# Binder substitutions at the surface of a Pseudomonas viridiflava Hpt domain

The target is an Hpt domain-containing protein from Pseudomonas viridiflava, and the sequence used may be one domain of it. The binding site is mostly helical and combines nonpolar, polar and acidic side chains.

Target sequence: MPVIHLDQSVLATLQEVMEDEYSTLLEVFLQDSEARIVRIRHLMAQLPVDLLEVSMTAHSFKGSCSNMGALRLVELCRELEDRTREQQVQDLAQLLTCV

Starting minibinder, 87 residues: MSKRKRRFKKKLIRPLKPAKRLGINVEEVFDVFGDDDDDEEILSELFEYVEDDDDEDAIEEVLDGMDFAQLLFIVVKIKLAIKKKKQ

Predicted starting complex, target first:
């Protein structure tokens, strides 16, 4: 299971605005994050790798991570998006181990 | 899944009218986190249908085309924009 660190300042704000839906927001984010990580790993295991689909998935996941304050995941998604967009597949396996 | 999506549809619809009454536009909602344009277009459609006499069928159709995580994060953005506008 990936370790997801969330910014406490962002979480406090989310708790304030989401009120009774805050626990659902966290649950949905964690479930969605697991699903997206699985999908990215699946796409990267294909031969040839569909770089456009990986890039699009990482871009969308980056937005969700930013909204939730998962700043480490934002950086990993940005790097994955940048490398697939530049068609640089070097160290893609290394990036997956950090997720 | 669909049960949770139906519950959040109701919650998404609830803040749309207050946001429009406060004069919040799509650009204000998405400036909070610098997000991608696809969600921005969806929200723009939702705001138009709210202005057009609460076309609930059109709103429901747009929401049915979205996944649950997408719905949830749009609700977060709308609520953050409302909080910012009220300050």
């Amino acid at each position: 299971m990936p370790v997801i660190h969330l910014d406490q300042s962002v979480l406090a704000t989310l708790q304030e605005v989401m009120e009774d839906e805050y626990s659902t927001l966290l649950e949905v984010f964690l479930q969605d994050s697991e699903a997206r990580i699985v999908r990215i790993r699946h796409l990267m295991a294909q031969l040839p790798v569909d770089l456009l689909e990986v890039s699009m998935t990482a871009h969308s996941f980056k937005g969700s991570c930013s909204n939730m304050g998962a700043l480490r995941l934002v950086e990993l998604c940005r790097e994955l998006e940048d490398r697939t967009r530049e068609q640089q597949v070097q160290d893609l396996a290394q990036l997956l181990t950090c997720v | 899944m669909s049960k949770r999506k139906r519950r959040f549809k109701k919650k998404l619809i609830r803040p749309l009218k207050p946001a429009k009454r406060l004069g919040i536009n799509v650009e204000e909602v998405f400036d909070v986190f610098g997000d991608d344009d696809d969600d921005e277009e969806i929200l723009s459609e939702l705001f138009e249908y709210v202005e057009d006499d609460d076309d609930e069928d059109a709103i429901e159709e747009v929401l049915d085309g979205m996944d649950f995580a997408q719905l949830l994060f749009i609700v977060v953005k709308i609520k953050l924009a409302i909080k910012k506008k009220k300050q």

All structures here are computed, and every shift in binding is a prediction, not a measurement.

At the start, the binder's fifth helix, including residues 68 to 83, lies across the target's Val17, Met18, Leu25, Val28 and Met68. Its first helix faces the target's Glu21, Thr24 and Glu27. Each design is compared with its parent, the best design up to that point, and its substitutions carry forward only if it becomes the new parent.

## The first and fifth helices

If Phe8 to Gln and Lys77 to His are made, binding is likely to be poorer. In the parent, Phe8 of the first helix rests against the target's Glu21 and Thr24, while Lys77 of the fifth grazes the target's Asn67. The variant cannot be placed reliably, so neither substitution can be singled out.

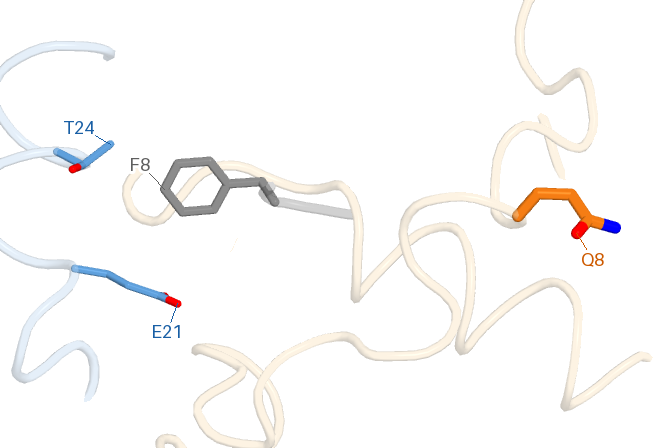
Phe8 to Gln near the target's Glu21 and Thr24, with the variant overlaid on the parent's pose (old side chain gray, new one orange, target residues blue). Throughout, dashed lines are the polar contacts of just the one model drawn; the text counts only contacts that most of the models share.

If the binder takes on Ala69 to Leu and Val75 to Ile, both in the fifth helix, its engagement will likely be enhanced. Ala69 meets only the target's Asp32, whereas leucine also reaches Val28 and Phe29. Ile75 gains a faint contact with the target's Met18. Fuller nonpolar coverage may explain the gain, although neighboring contacts also shift. This design becomes the parent.

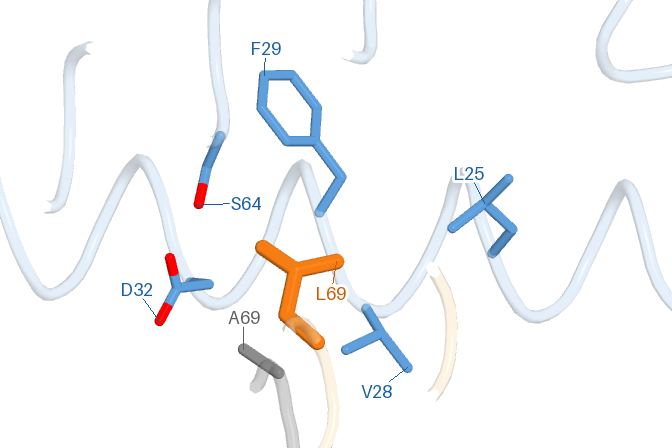
Ala69 to Leu, with the target's Leu25, Val28, Phe29, Asp32 and Ser64.

The modeling suggests that Leu69 to Trp with Leu80 to Asn greatly loosens binding. The parent's Leu69 covers the target's Val28, Phe29 and Asp32, and its Leu80, farther along the helix, covers Thr13 and Val17. No dependable pose emerges. Tryptophan may be too bulky, or asparagine too short and polar.

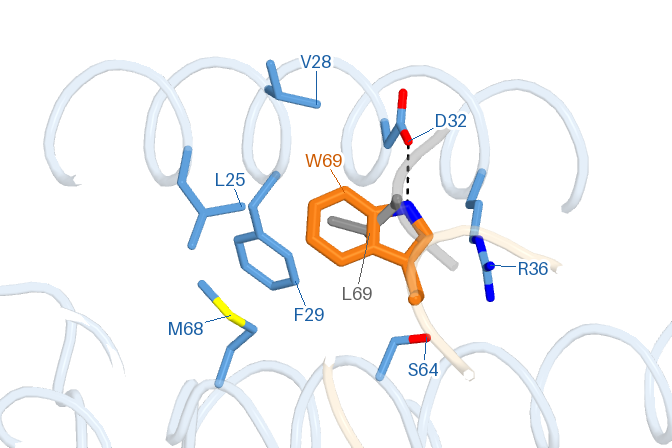
Leu69 to Trp, with target residues including Val28, Phe29 and Asp32.

With Arg7 to Asn in the first helix, predicted affinity stays about level, and the parent stands. Arg7 only brushes the target's Glu21, and asparagine makes no lasting contact. Salt bridges from binder Lys11 to target Glu21 and from binder Asp67 to target Arg36 also disappear, at little apparent cost.

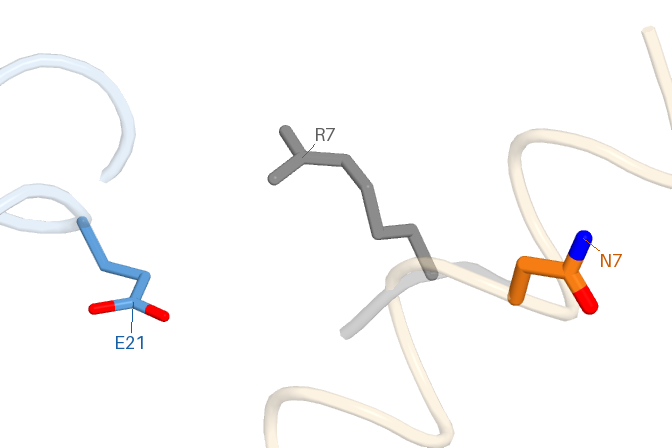
Arg7 to Asn, with the target's Glu21.

## The surface around the target's Leu25 and Ser64

If Arg4 to Met and Phe73 to Tyr are made, binding is likely to be comparable, so the parent is kept. In the first helix, position 4 trades a salt bridge with the target's Glu27 for contact with Thr24. In the fifth, Tyr73 retains phenylalanine's packing against the target's Leu25, Ser64, Asn67 and Met68, and adds hydrogen bonds to the Ser64 side chain and backbone. The site appears to accept either ring, though a gain and a loss could be canceling.

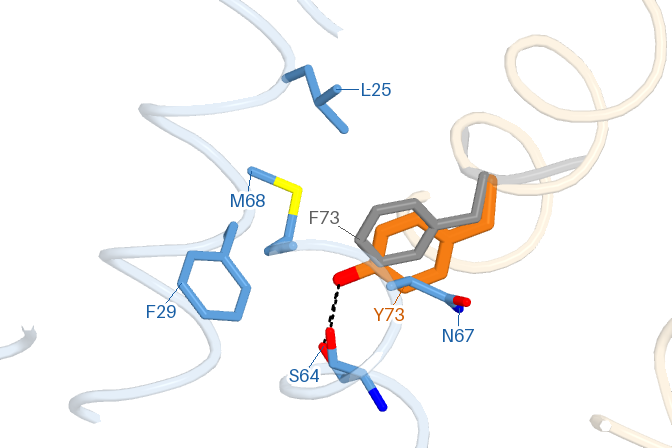
Phe73 to Tyr, with the target's Leu25, Phe29, Ser64, Asn67 and Met68.

If the binder takes on Phe68 to Leu and Phe73 to Ala, its engagement will likely be impaired. Leu68, in the fifth helix, still lies against the target's Val28. Ala73 gives up the ring's broad contact and keeps only a trace with the target's Asn67, making it the likelier cause.

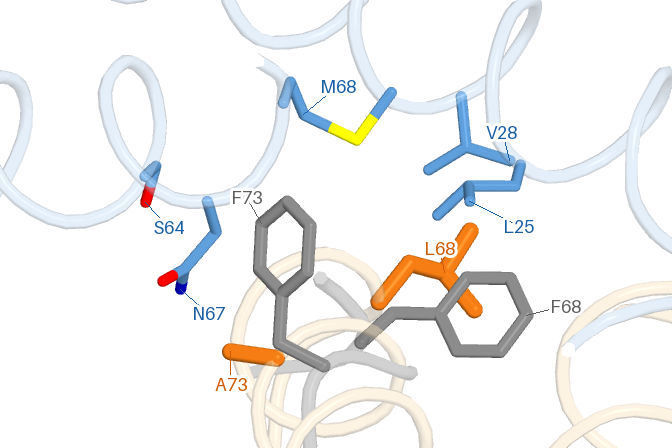
Phe73 to Ala and Phe68 to Leu, with the target's Leu25, Val28, Ser64, Asn67 and Met68.

The modeling suggests that Phe73 to Ser, made alone, loosens binding. The variant has no trustworthy pose, but this design isolates position 73. A small polar side chain presumably cannot replace a ring that spans the target's surface from Leu25 to Met68.

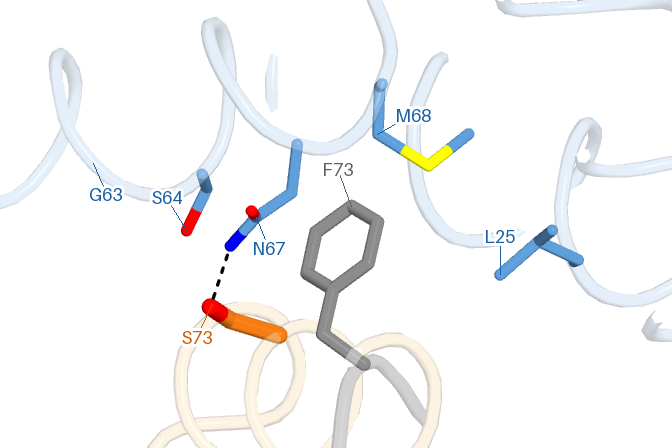
Phe73 to Ser, with the target's Leu25, Gly63, Ser64, Asn67 and Met68.

## The region of the target's Val17, Met18 and Glu21

With Lys79 to Arg in the fifth helix, predicted affinity rises. The parent's lysine simply packs against the target's Val17. Arginine keeps that contact, hydrogen-bonds to the Val17 backbone and forms a salt bridge with the target's Glu21, probably because its broad guanidinium group can serve several acceptors. Binder Lys77 also gains a hydrogen bond to target Asn67. This design becomes the parent.

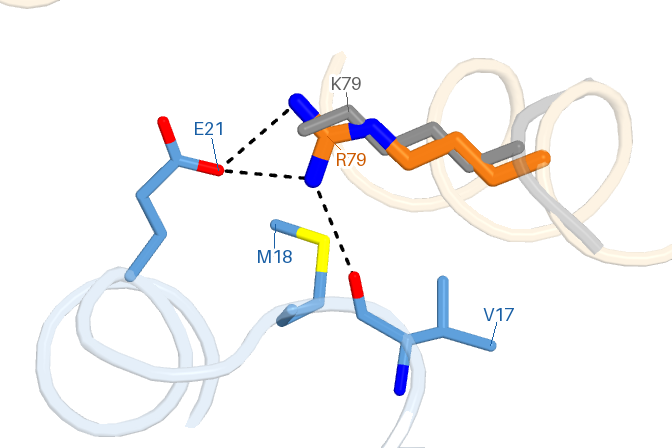
Lys79 to Arg, with the target's Val17, Met18 and Glu21.

If Phe8 to Trp and Lys11 to Glu are made in the first helix, binding is likely to be poorer. Trp8 stays on the target's Glu21 but exchanges Thr24 for Met18. Glu11 replaces a salt bridge to that same glutamate with a nearby negative charge. Repulsion is a plausible cause, although the tryptophan may contribute.

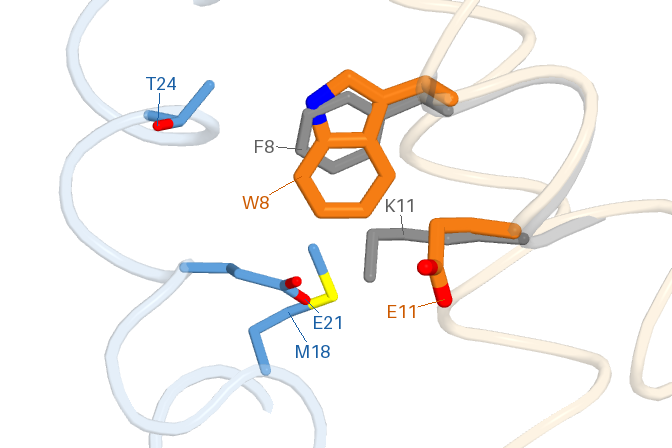
Phe8 to Trp and Lys11 to Glu, with the target's Met18, Glu21 and Thr24.

## The target's Asn67 and the wider interface

If the binder takes on Asp36 to Asn and Val76 to Ala, its engagement will likely be enhanced. Asp36, in a loop, scarcely reaches the target's Gly63. Asparagine, which can donate hydrogen bonds, packs against and bonds to both Gly63, through its backbone, and Asn67. Binder Asp35 and Asp39 gain hydrogen bonds to target Ser66 and Asn67, respectively. In the fifth helix, Ala76 keeps the target's Met18 but loses Leu14. The polar network is an attractive explanation, though the smaller side chain could also help the binder settle. This design becomes the parent.

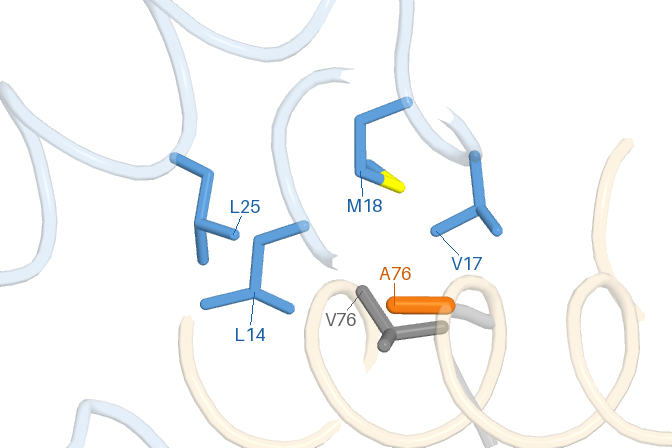
Val76 to Ala, with the target's Leu14, Val17, Met18 and Leu25.

The modeled complex suggests that Phe73 to Leu loosens binding. Leucine still meets the target's Leu25, Asn67 and Met68 but no longer Ser64, and the hydrogen bonds from binder Asp35 and Asn36 are lost. Nonpolar character alone seems insufficient here; the ring's size and shape may also keep the loop in position.

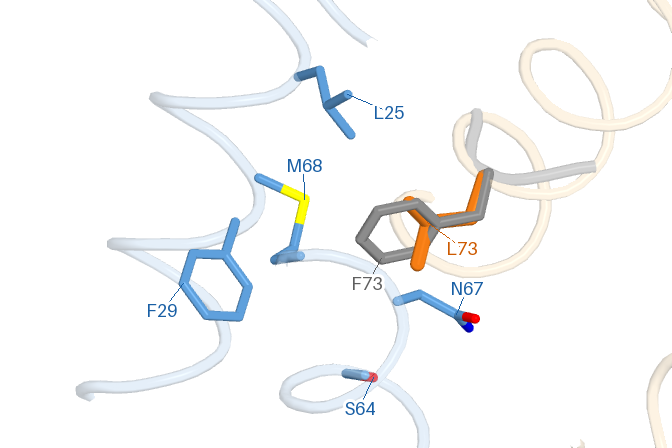
Phe73 to Leu, with the target's Leu25, Phe29, Ser64, Asn67 and Met68.

With Arg79 to Tyr, predicted affinity falls. Tyrosine only skims the target's Val17, losing both the backbone hydrogen bond and the Glu21 salt bridge. Taken with the lysine result, this points to a preference for arginine's combination of reach, charge and hydrogen-bond donors.

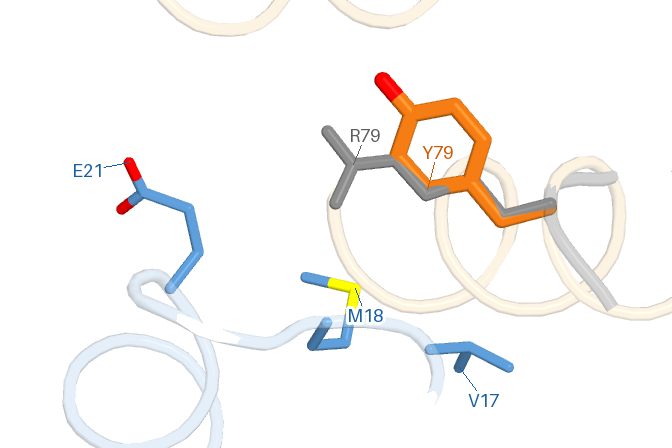
Arg79 to Tyr, with the target's Val17, Met18 and Glu21.

If Phe8 to Gln and Lys77 to Leu are made, binding is likely to be much poorer. In this parent, Phe8 rests on the target's Glu21 and Lys77 hydrogen-bonds to the target's Asn67, which a leucine side chain cannot do. The variant's placement is uncertain. Both designs containing Gln8 also replace Lys77, so the two effects remain inseparable.

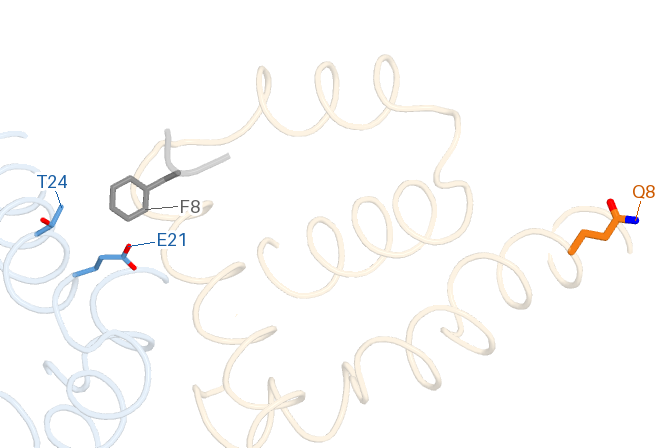
Phe8 to Gln near the target's Glu21 and Thr24, with the variant overlaid on the parent's pose.

If the binder takes on Lys11 to Arg and Asp39 to His, its engagement will likely be impaired. Arg11 preserves lysine's packing and salt bridge with the target's Glu21. His39, in the third helix, loses aspartate's hydrogen bond to the target's Asn67, while binder Asn36 loses its hydrogen bonds to target Gly63 and Asn67. Disruption of this network is the more probable cause.

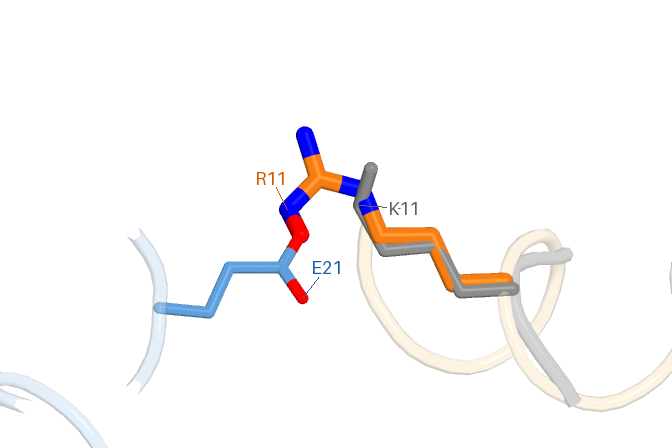
Lys11 to Arg, with the target's Glu21.

The modeled complex suggests that Phe8 to Ile with Phe73 to Arg greatly loosens binding. Ile8 still contacts the target's Glu21. Arg73 keeps only the target's Asn67, leaving Leu25, Ser64 and Met68, and the hydrogen bonds from binder Asp35 and Asp39 disappear. A flexible, charged side chain appears poorly suited to this partly nonpolar surface.

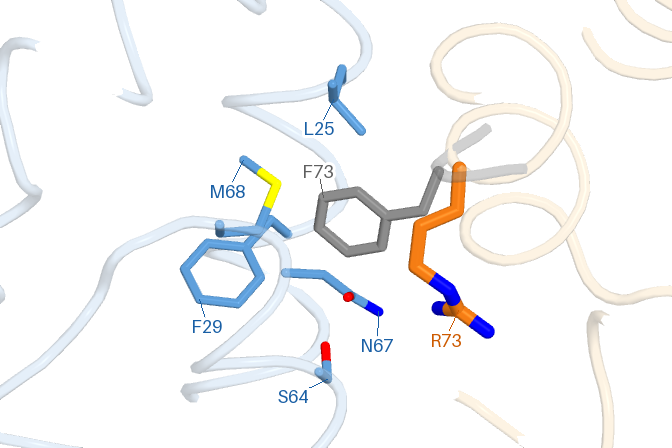
Phe73 to Arg, with the target's Leu25, Phe29, Ser64, Asn67 and Met68.

## The binder's loops and the ends of the fifth helix

With Phe33 to Met and Asp39 to Leu, predicted affinity drops sharply. The parent's Phe33, in a loop, lies against the target's Val10, Thr13 and Leu14, and its Asp39 bonds to the target's Asn67. Neither replacement holds a stable contact. The first helix also loses interactions with the target's Glu21 and Glu27, suggesting a wider displacement that either substitution could cause.

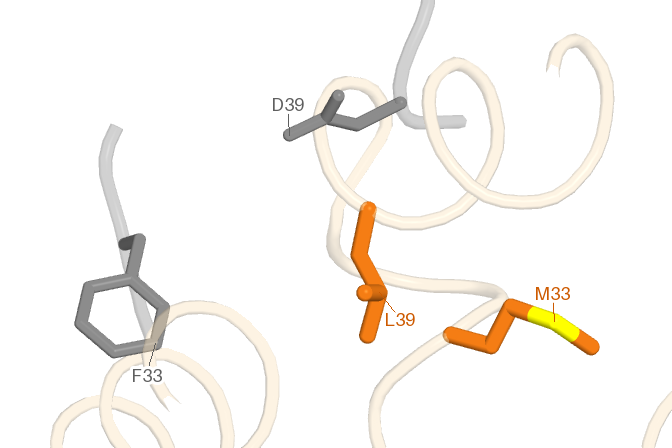
Phe33 to Met and Asp39 to Leu, with the parent overlaid on the new pose and no target residue near enough to draw.

If Ile24 to Val is made in a binder loop, binding is likely to be better. Neither side chain touches the target consistently, so the contacts do not explain this result. This design becomes the parent.

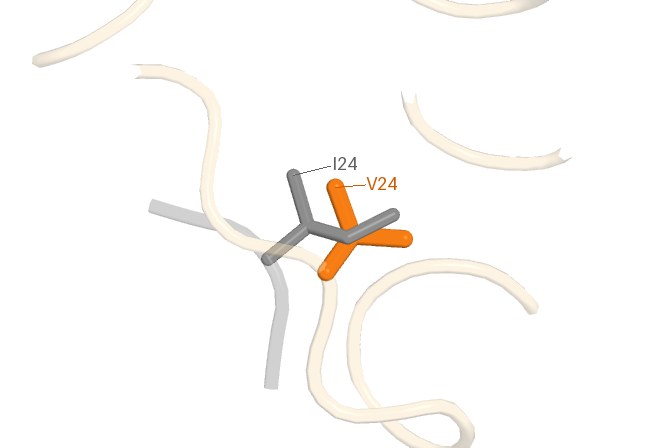
Ile24 to Val, with no target residue near enough to draw.

If the binder takes on Phe68 to Glu and Leu80 to Gln, its engagement will likely be enhanced. Phe68 packs against the target's Thr24 and Val28, whereas glutamate merely grazes Val28. Gln80 keeps leucine's contacts with the target's Thr13 and Val17. Binder Arg7 gains a salt bridge to target Glu21 as Arg79 loses its own. Binder Leu72 gains contact with target Met18, and binder Asn36 loses its bond to target Asn67. These mixed changes do not clearly explain the gain, but both positions appear able to accept polar side chains. The pair is retained.

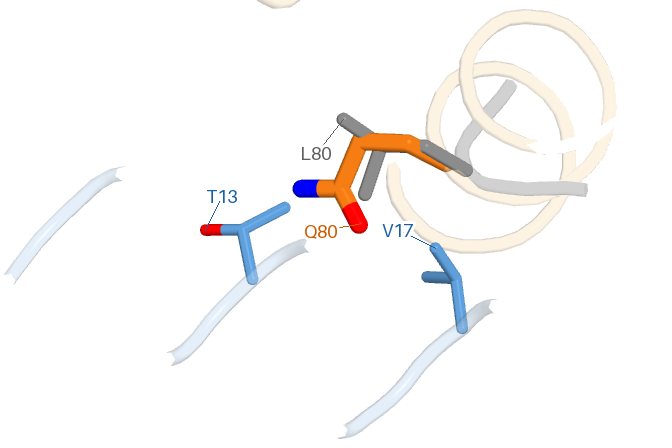
Leu80 to Gln, with the target's Thr13 and Val17.

## The resulting complex

This last design is the best overall, with a confidently modeled interface and far better predicted binding than the start. It carries Ile24 to Val, Asp36 to Asn, Phe68 to Glu, Ala69 to Leu, Val75 to Ile, Val76 to Ala, Lys79 to Arg and Leu80 to Gln.

Final sequence: MSKRKRRFKKKLIRPLKPAKRLGVNVEEVFDVFGDNDDDEEILSELFEYVEDDDDEDAIEEVLDGMDELQLLFIIAKIRQAIKKKKQ

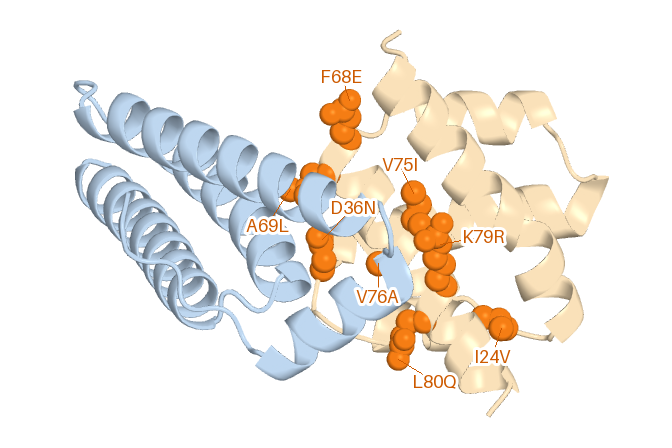
The whole final complex, with the target pale blue, the binder pale orange and side chains that differ from the start as orange spheres.

## What the target favors in a binder

The predictions favor a nonpolar face on the binder's fifth helix, anchored by an aromatic ring at position 73 against the target's Leu25, Ser64, Asn67 and Met68. Phenylalanine serves and tyrosine appears tolerated, while designs with small, aliphatic or charged replacements fare worse. Binder Leu69 and Leu72 extend this face over the target's Val28, with Ile75 and Ala76 against the target's Met18.

Around that face, the models favor arginine at binder position 79, bonded to the target's Val17 backbone, and positive charge near the target's Glu21, as Lys11 supplies. They also favor hydrogen-bonding groups at binder positions 35, 36, 39 and 77 facing the target's Gly63, Ser66 and Asn67. Positions 68 and 80 need not be hydrophobic.

On evidence from paired substitutions only, the predictions disfavor an acid at binder position 11, tryptophan at 69 combined with asparagine at 80, and replacement of Phe8, Phe33, Asp39 or Lys77.